# Side-chain preferences at a nanobody–antitoxin interface

The starting design was a 125-residue nanobody modelled against an antitoxin Xre/MbcA/ParS-like toxin-binding domain-containing protein from the unclassified Parcubacteria group. All structures and binding outcomes described here were computed, not measured.

Target sequence: MCEIEGGPPRSPEQVEFLTRITNCLSGTYNSKGILEWFFRAREELKGKSPADILFANSDWKPENPEPQLILQLAQSLCGPGDST

Starting nanobody sequence: QVQLVESGGGVVQPGRSLRLSCAASGSDFEIFEMGWYRQAPGKQRELVASIRSLGGRTNYADSVKGRFTISRDNSKNTMYLQMNSLKPEDTAVYYCYALVLPSEAISPGKVYQYWGQGTQVTVSS

Backbone model:
Amino acid sequence: MCEIEGGPPRSPEQVEFLTRITNCLSGTYNSKGILEWFFRAREELKGKSPADILFANSDWKPENPEPQLILQLAQSLCGPGDST
Amino acid sequence: QVQLVESGGGVVQPGRSLRLSCAASGSDFEIFEMGWYRQAPGKQRELVASIRSLGGRTNYADSVKGRFTISRDNSKNTMYLQMNSLKPEDTAVYYCYALVLPSEAISPGKVYQYWGQGTQVTVSS
């Protein structure tokens, strides 16, 4: 079996990871707000948005540093948090 | 749920153009990204192009760069693939896909990936 560019746009692992992020956000934002959250530039990502890393880009894995930082940002909103 | 409907396929001579459309419809949802895959006879599906729902960032397979342009109409949840300078090796069934966040409360925050039925593009002399 070859690793091919033509595989599914998102692996099951990627979809589940995105769901972890969006599930955290759903306690604070509706679906439109969640979309906008992904496209907001972040200092923590050196001026990039989560979408710059996660969308129209199939090469990332959940365990990579930037996806983990994005999850961390979302987790600050899952409940009474003290981070930004 | 979300349905994706492709249109615009057909039979054309080499060097000609086609424009594919993919419309997403259904219950309330937000789209993160959309794109096109293609599958030629006897081949595995391959990514052709993708586009984010906001900001217009795109990704193209090397084999189509400079010839194909993906674009999106945010107001209509519709994307387009302009295919110029078509070659016989572009012959395939073209599938659209979308990565979607439904607004439904039943599965809050769950992300889904949908595929269309496909549209045939044939480039032959």

Numbering is sequential along each chain, without an antibody scheme. The nanobody's CDR1 and CDR2 loops lay on a helical surface containing target Leu35, Phe39 and Phe55. CDR3 reached target Leu18, Thr19, Thr22 and Ser31, while the framework met a target loop around Pro9. Each candidate was made from, and compared with, the best design at that point, called the parent sequence. All substitutions were in the nanobody.

## CDR2 and the neighbouring loops

The first candidate combined p.Arg52Leu, p.Gly55Ser and p.Ile106Ser. Arg52 had lain against target Phe39, Ala51, Phe55 and Ala56, with a hydrogen bond to the Ala51 backbone and a salt bridge to Asp52. Gly55 and Ile106 had no stable contacts. Predicted affinity rose, and this became the parent sequence. Leu52 gave up the polar bonds but kept both target phenylalanines, Ser55 reached target Phe39, and Ser106 stayed free. Leucine plausibly suited this aromatic patch, although no substitution could be credited individually.

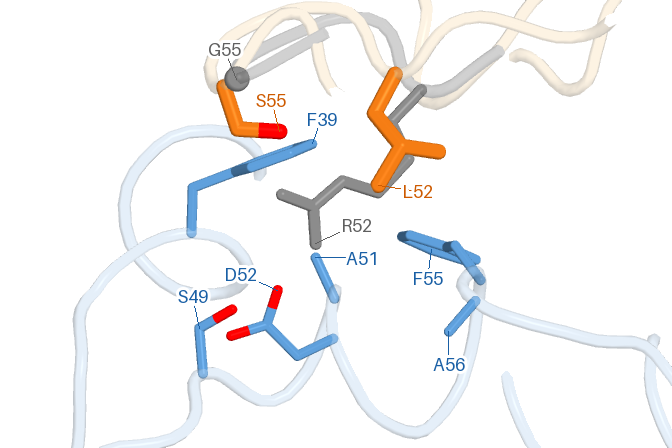
Substitutions p.Arg52Leu and p.Gly55Ser near target Phe39, Asp52 and Phe55, with old side chains in gray, new ones in orange and target residues in blue. Throughout, dashed lines are the polar contacts of just the one model drawn; the text goes by what most predictions agree on, which may be fewer bonds.

Next came p.Glu30Asn, p.Leu52Phe and p.Gly109Gln. Glu30 had touched target Ser31, Lys32 and Leu35, Leu52 the target phenylalanines, and the Gly109 backbone had hydrogen-bonded to target Thr22. Computed binding went down sharply. Asn30 retained only target Leu35, and Phe52 exchanged target Phe39 for Ala56. Gln109 added contacts, including a hydrogen bond to target Ser31, but Ser103 lost its own bond to that residue. The losses may have outweighed the gains.

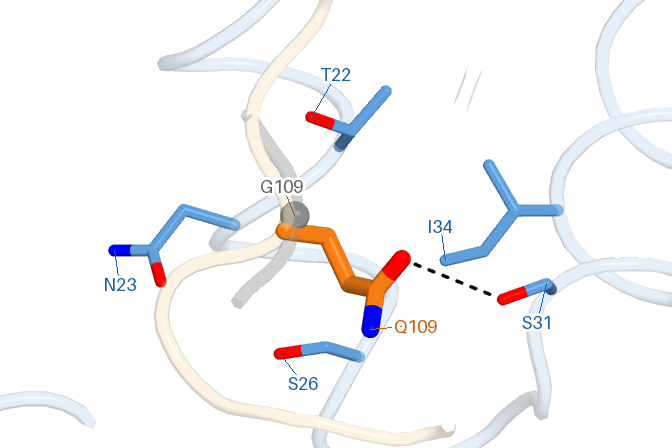
Substitution p.Gly109Gln beside target Thr22, Ser26, Ser31 and Ile34.

Within CDR2, p.Leu52Val, p.Ser55Leu and p.Arg57Asn altered the residues meeting target Phe39 and Phe55, together with Arg57's salt bridge to target Asp52. The candidate ranked lower. Val52 kept both aromatic contacts and Leu55 extended to target Ala51 and Asp52, but Asn57 only grazed the surface. The missing salt bridge and the shorter side chain at 52 were both possible causes.

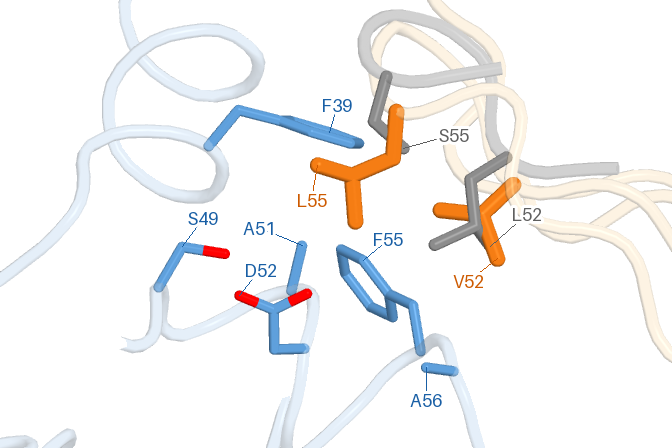
Substitutions p.Leu52Val and p.Ser55Leu near target Phe39, Ala51, Asp52 and Phe55.

## CDR3 and its flanking contacts

Substitution p.Gly109Tyr enlarged the residue whose backbone bonded to target Thr22. Predicted affinity was essentially unchanged, and the parent sequence was kept. Tyr109 preserved the bond and reached target Ser26 and Ile34, while Val111 lost target Thr22. There was evidently room for a ring, but little benefit from one.

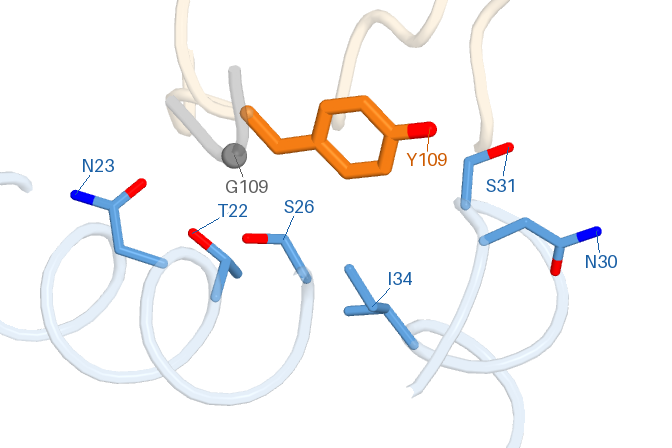
Substitution p.Gly109Tyr beside target Thr22, Ser26 and Ile34.

Leu101, which rested on target Thr22, Ser31 and Ile34, was exchanged for its isomer in p.Leu101Ile. Computed binding held level, and leucine stayed. Ile101 lost target Ser31 but kept the others, suggesting that either hydrophobic shape could serve.

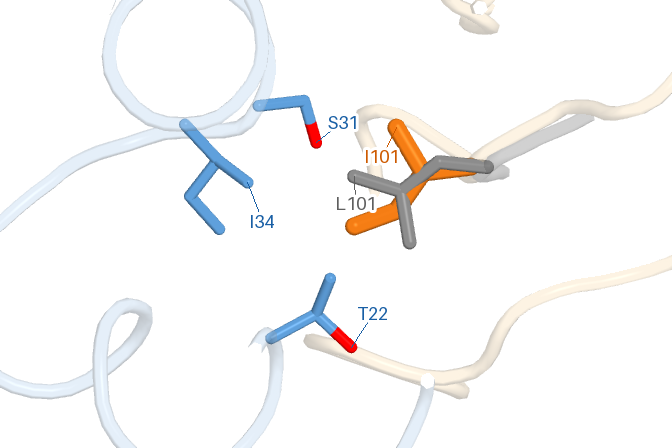
Substitution p.Leu101Ile with target Thr22, Ser31 and Ile34.

Another candidate carried p.Ser53Val, p.Pro108Tyr and p.Gln113Met. Ser53 had brushed target Leu35 and Phe39, and Pro108 target Asn23. Gln113 had touched target Arg10 and Val15 and hydrogen-bonded to the Arg10 backbone. Predicted affinity fell steeply. Tyr108 gained target Ser26, Asn30 and a bond to the Tyr29 backbone, whereas Val53 had no lasting contact. Met113 lay on target Pro9 and Arg10 but lacked glutamine's hydrogen-bonding amide, one plausible contributor.

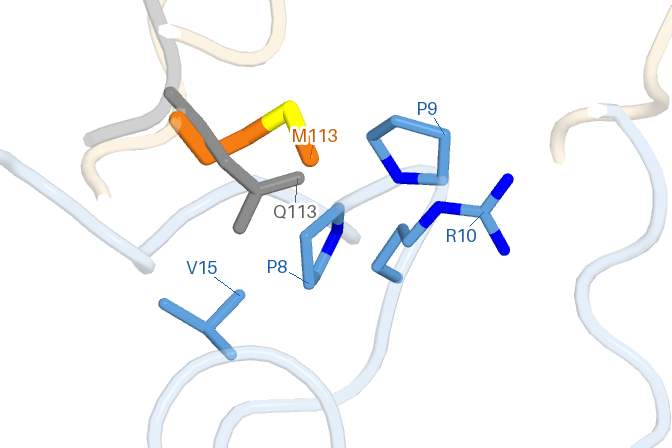
Substitution p.Gln113Met near target Pro9, Arg10 and Val15.

The combination of p.Glu30Phe, p.Tyr97Phe and p.Ser103Ile affected Glu30's contacts with target Ser31, Lys32 and Leu35, Tyr97's with target Pro9, and Ser103's hydrogen bond to target Ser31. It ranked far lower. Phe30 lost target Lys32, and neither Phe97 nor Ile103 engaged the target consistently. Removing the hydroxyls may have mattered, though neither change was tested alone.

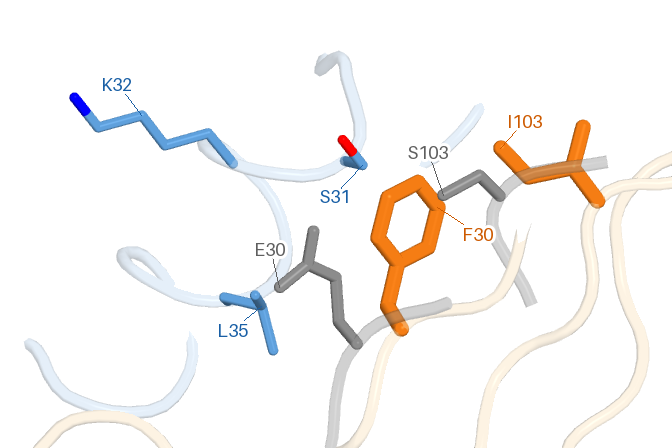
Substitutions p.Glu30Phe and p.Ser103Ile near target Ser31, Lys32 and Leu35.

Val111 sat against target Leu18 and Thr22, its backbone hydrogen-bonded to Thr19. With p.Val111Ser, computed binding dropped markedly. Ser111 made no stable contact, and Ser103, Lys110 and Gln113 also lost interactions. Valine's hydrophobic side chain therefore appeared to anchor much of CDR3.

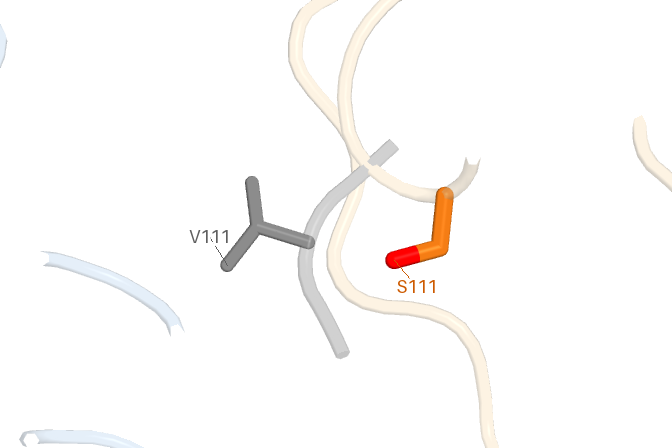
Substitution p.Val111Ser, with the old binder superposed on the new pose and no target residue near enough to draw.

## The helical surface and the edges of CDR3

Substitutions p.Phe32Leu, p.Glu33Asp and p.Ser53Gln were made together. Phe32 had contacted target Leu35, Phe38 and Phe55, Glu33 had formed a salt bridge with target Arg10, and Ser53 had skimmed target Leu35 and Phe39. The ranking hardly moved, and the parent sequence stood. Leu32 lost target Phe38, Asp33 kept the bridge and added target Phe55, and Gln53 met target Phe39. Small gains and losses may have cancelled.

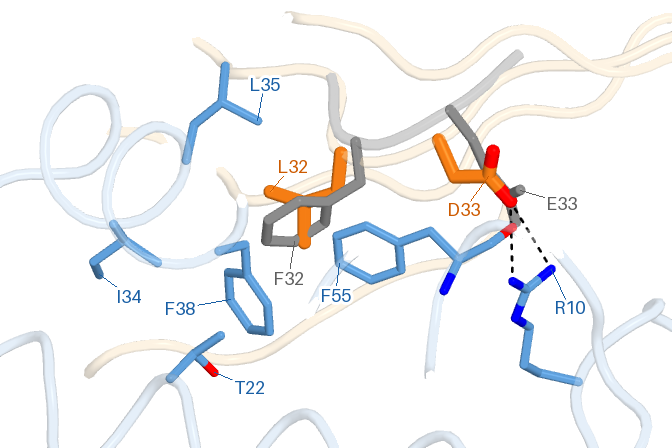
Substitutions p.Phe32Leu and p.Glu33Asp with target Arg10, Leu35, Phe38 and Phe55.

Substitution p.Leu101Ser placed a small polar residue where leucine had covered target Thr22, Ser31 and Ile34. Predicted affinity fell. Ser101 only grazed target Ser31, and Ser103 lost its hydrogen bond. Given the tolerance of isoleucine, this position seemed to need hydrophobic bulk.

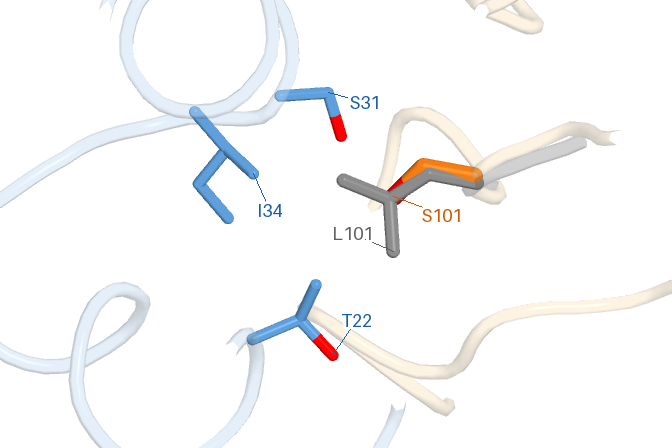
Substitution p.Leu101Ser beside target Thr22, Ser31 and Ile34.

Tyr112, which had no persistent target contact, was shortened by p.Tyr112Ala. The candidate ranked higher and became the parent sequence. Ala112 was equally detached, although Leu99 now touched target Arg10. The contacts offered little explanation, and an indirect effect on loop shape was possible.

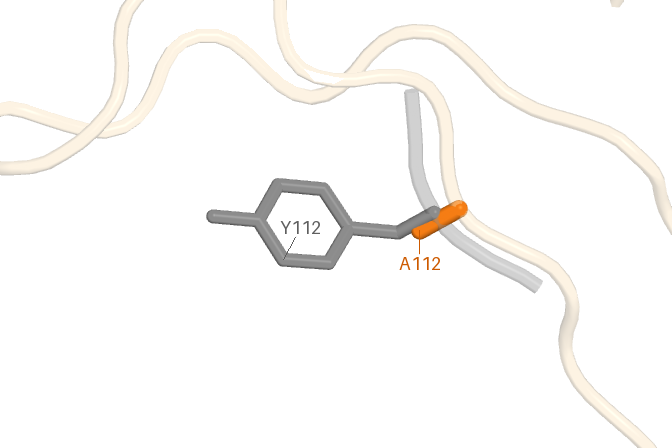
Substitution p.Tyr112Ala, with no target residue close enough to be shown.

In p.Ser53Leu, leucine replaced the serine lying at the margin of target Leu35 and Phe39. Computed binding went down substantially. Leu53 did pack against target Leu35, so the contacts did not account for the decline.

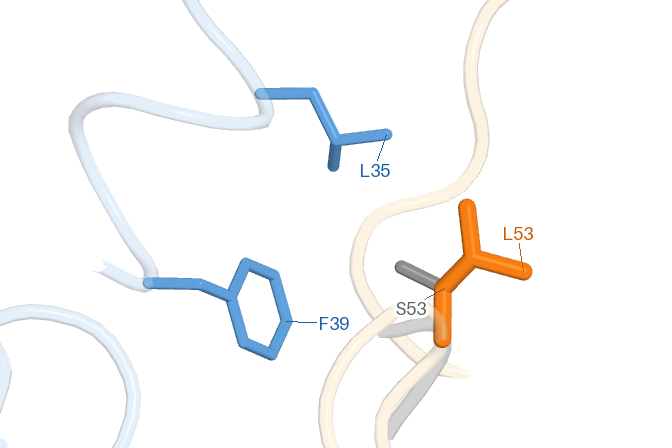
Substitution p.Ser53Leu near target Leu35 and Phe39.

Substitution p.Glu33Leu removed the carboxylate paired with target Arg10. Predicted affinity rose, and the change was carried forward. Leu33 settled against target Phe55, and Arg57 gained target Ala56. Covering the aromatic ring was probably worth more than the salt bridge, since charged groups pay a penalty for shedding water.

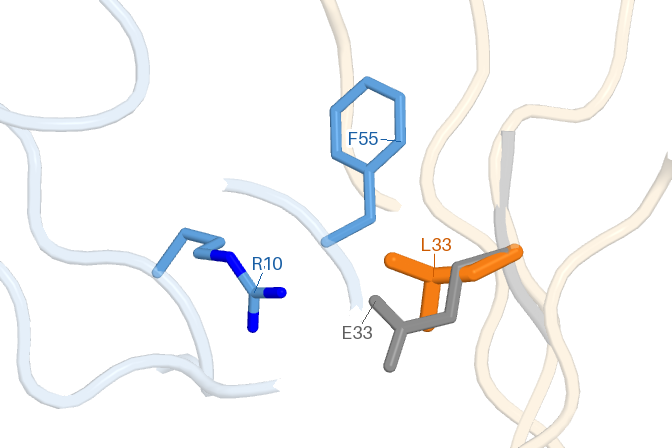
Substitution p.Glu33Leu with target Arg10 and Phe55.

Ser53, still only brushing target Leu35 and Phe39, was then changed by p.Ser53Asp. This candidate ranked lower. Asp53 touched both residues more closely, perhaps at the cost of placing a charge on a nonpolar surface. Size alone seemed an inadequate explanation at this position, because glutamine had been tolerated in combination.

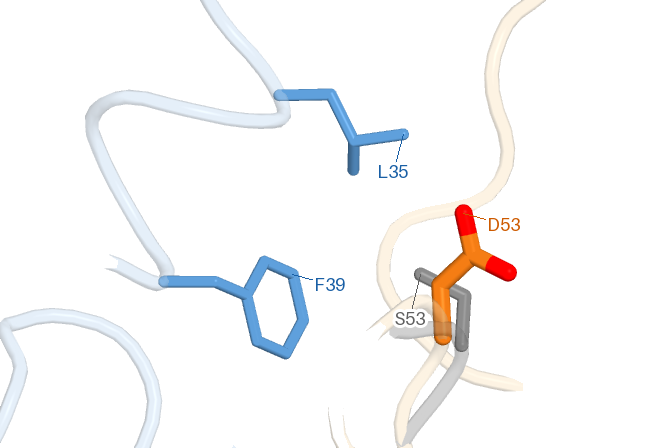
Substitution p.Ser53Asp near target Leu35 and Phe39.

## The rim and centre of the interface

Pro108 by now rested on target Ser26 and Ile34. After p.Pro108Gly, computed binding was about the same, and proline was retained. Gly108 merely skimmed target Asn23, implying that the proline's contacts contributed little.

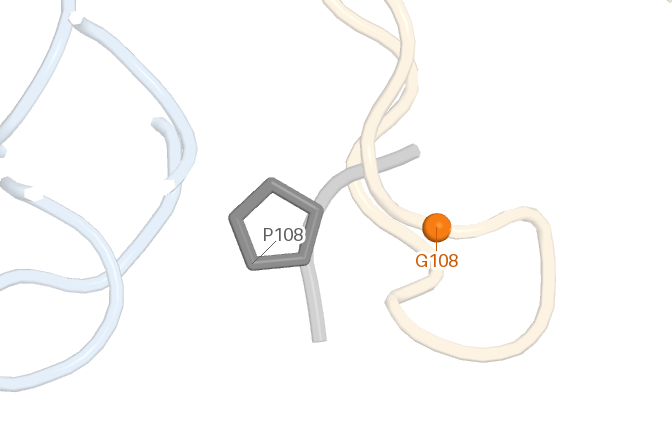
Substitution p.Pro108Gly, with the old binder overlaid on the new pose and no target residue within drawing range.

Substitution p.Glu30Tyr replaced the acidic residue adjoining target Ser31, Lys32 and Leu35. Predicted affinity showed no clear shift, so glutamate remained. Tyr30 kept the same partners, and Ser106 gained backbone hydrogen bonds to target Ser31. A negative charge at 30 was apparently dispensable.

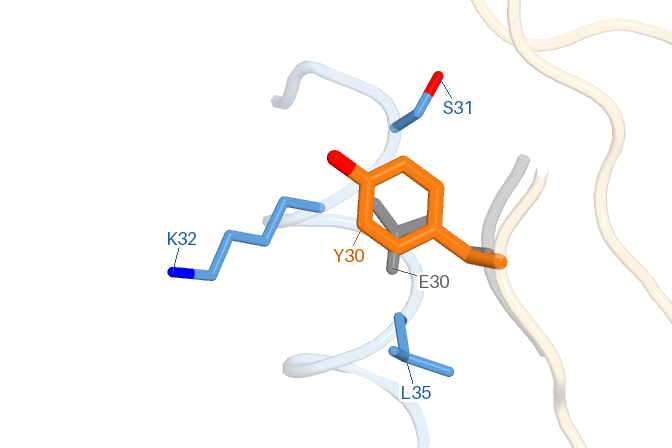
Substitution p.Glu30Tyr beside target Ser31, Lys32 and Leu35.

Leu52, now contacting target Phe39, Ala51, Phe55 and Ala56, underwent p.Leu52Ile. Computed binding went down. Ile52 held the phenylalanines but lost both alanines. Branching close to the backbone probably fitted less well, consistent with the earlier valine-containing candidate.

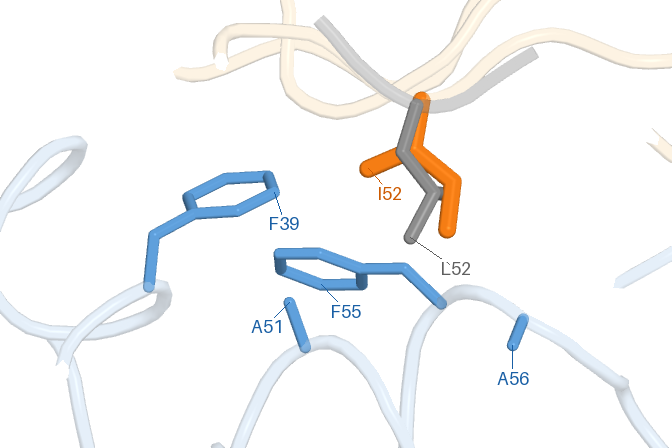
Substitution p.Leu52Ile among target Phe39, Ala51, Phe55 and Ala56.

Substitution p.Lys110Gln neutralised a residue lying against target Thr19. The candidate ranked level with the parent sequence and was not adopted. Gln110 hydrogen-bonded to target Thr19 while Pro108 lost target Ser26, suggesting a roughly even exchange.

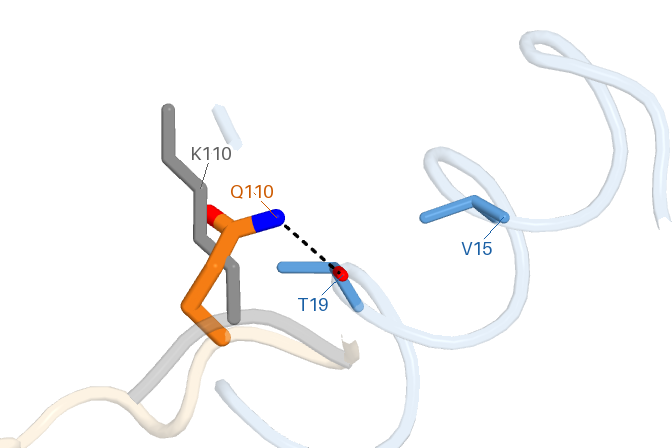
Substitution p.Lys110Gln near target Val15 and Thr19.

## The resulting interface

The best design carried p.Glu33Leu, p.Arg52Leu, p.Gly55Ser, p.Ile106Ser and p.Tyr112Ala. It ranked far higher than the starting design, and its interface was predicted with confidence.

Final nanobody sequence: QVQLVESGGGVVQPGRSLRLSCAASGSDFEIFLMGWYRQAPGKQRELVASILSLSGRTNYADSVKGRFTISRDNSKNTMYLQMNSLKPEDTAVYYCYALVLPSEASSPGKVAQYWGQGTQVTVSS

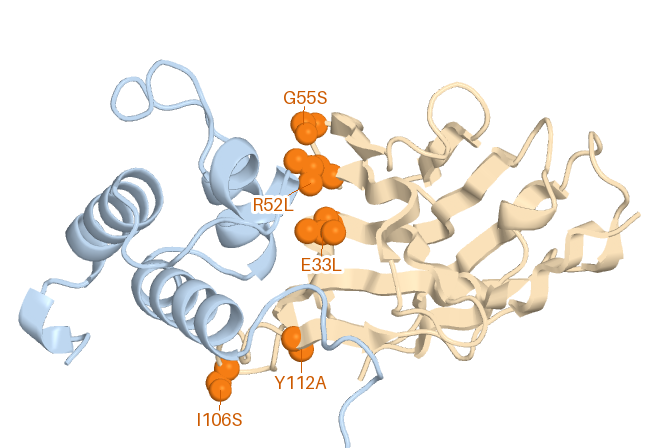
The whole final complex, with the target in pale blue, the nanobody in pale orange and side chains differing from the start as orange spheres.

The predictions favoured hydrophobic side chains of suitable shape: leucine at nanobody position 33 against target Phe55, leucine at 52 across target Phe39 and Phe55, valine at 111 against target Leu18, and leucine or isoleucine at 101 against target Thr22 and Ile34. Alanine was preferred to tyrosine at 112, away from the contact surface.

The favoured design also kept nanobody Arg57 paired with target Asp52, Ser103 bonded to target Ser31, Gln113 bonded to the target Arg10 backbone and Tyr97 on target Pro9, although these were only ever changed in combinations. Nanobody positions 30, 108, 109 and 110 each tolerated a single substitution without predicted gain. The predictions argued against serine at 101 or 111, isoleucine at 52, and leucine or aspartate in place of Ser53.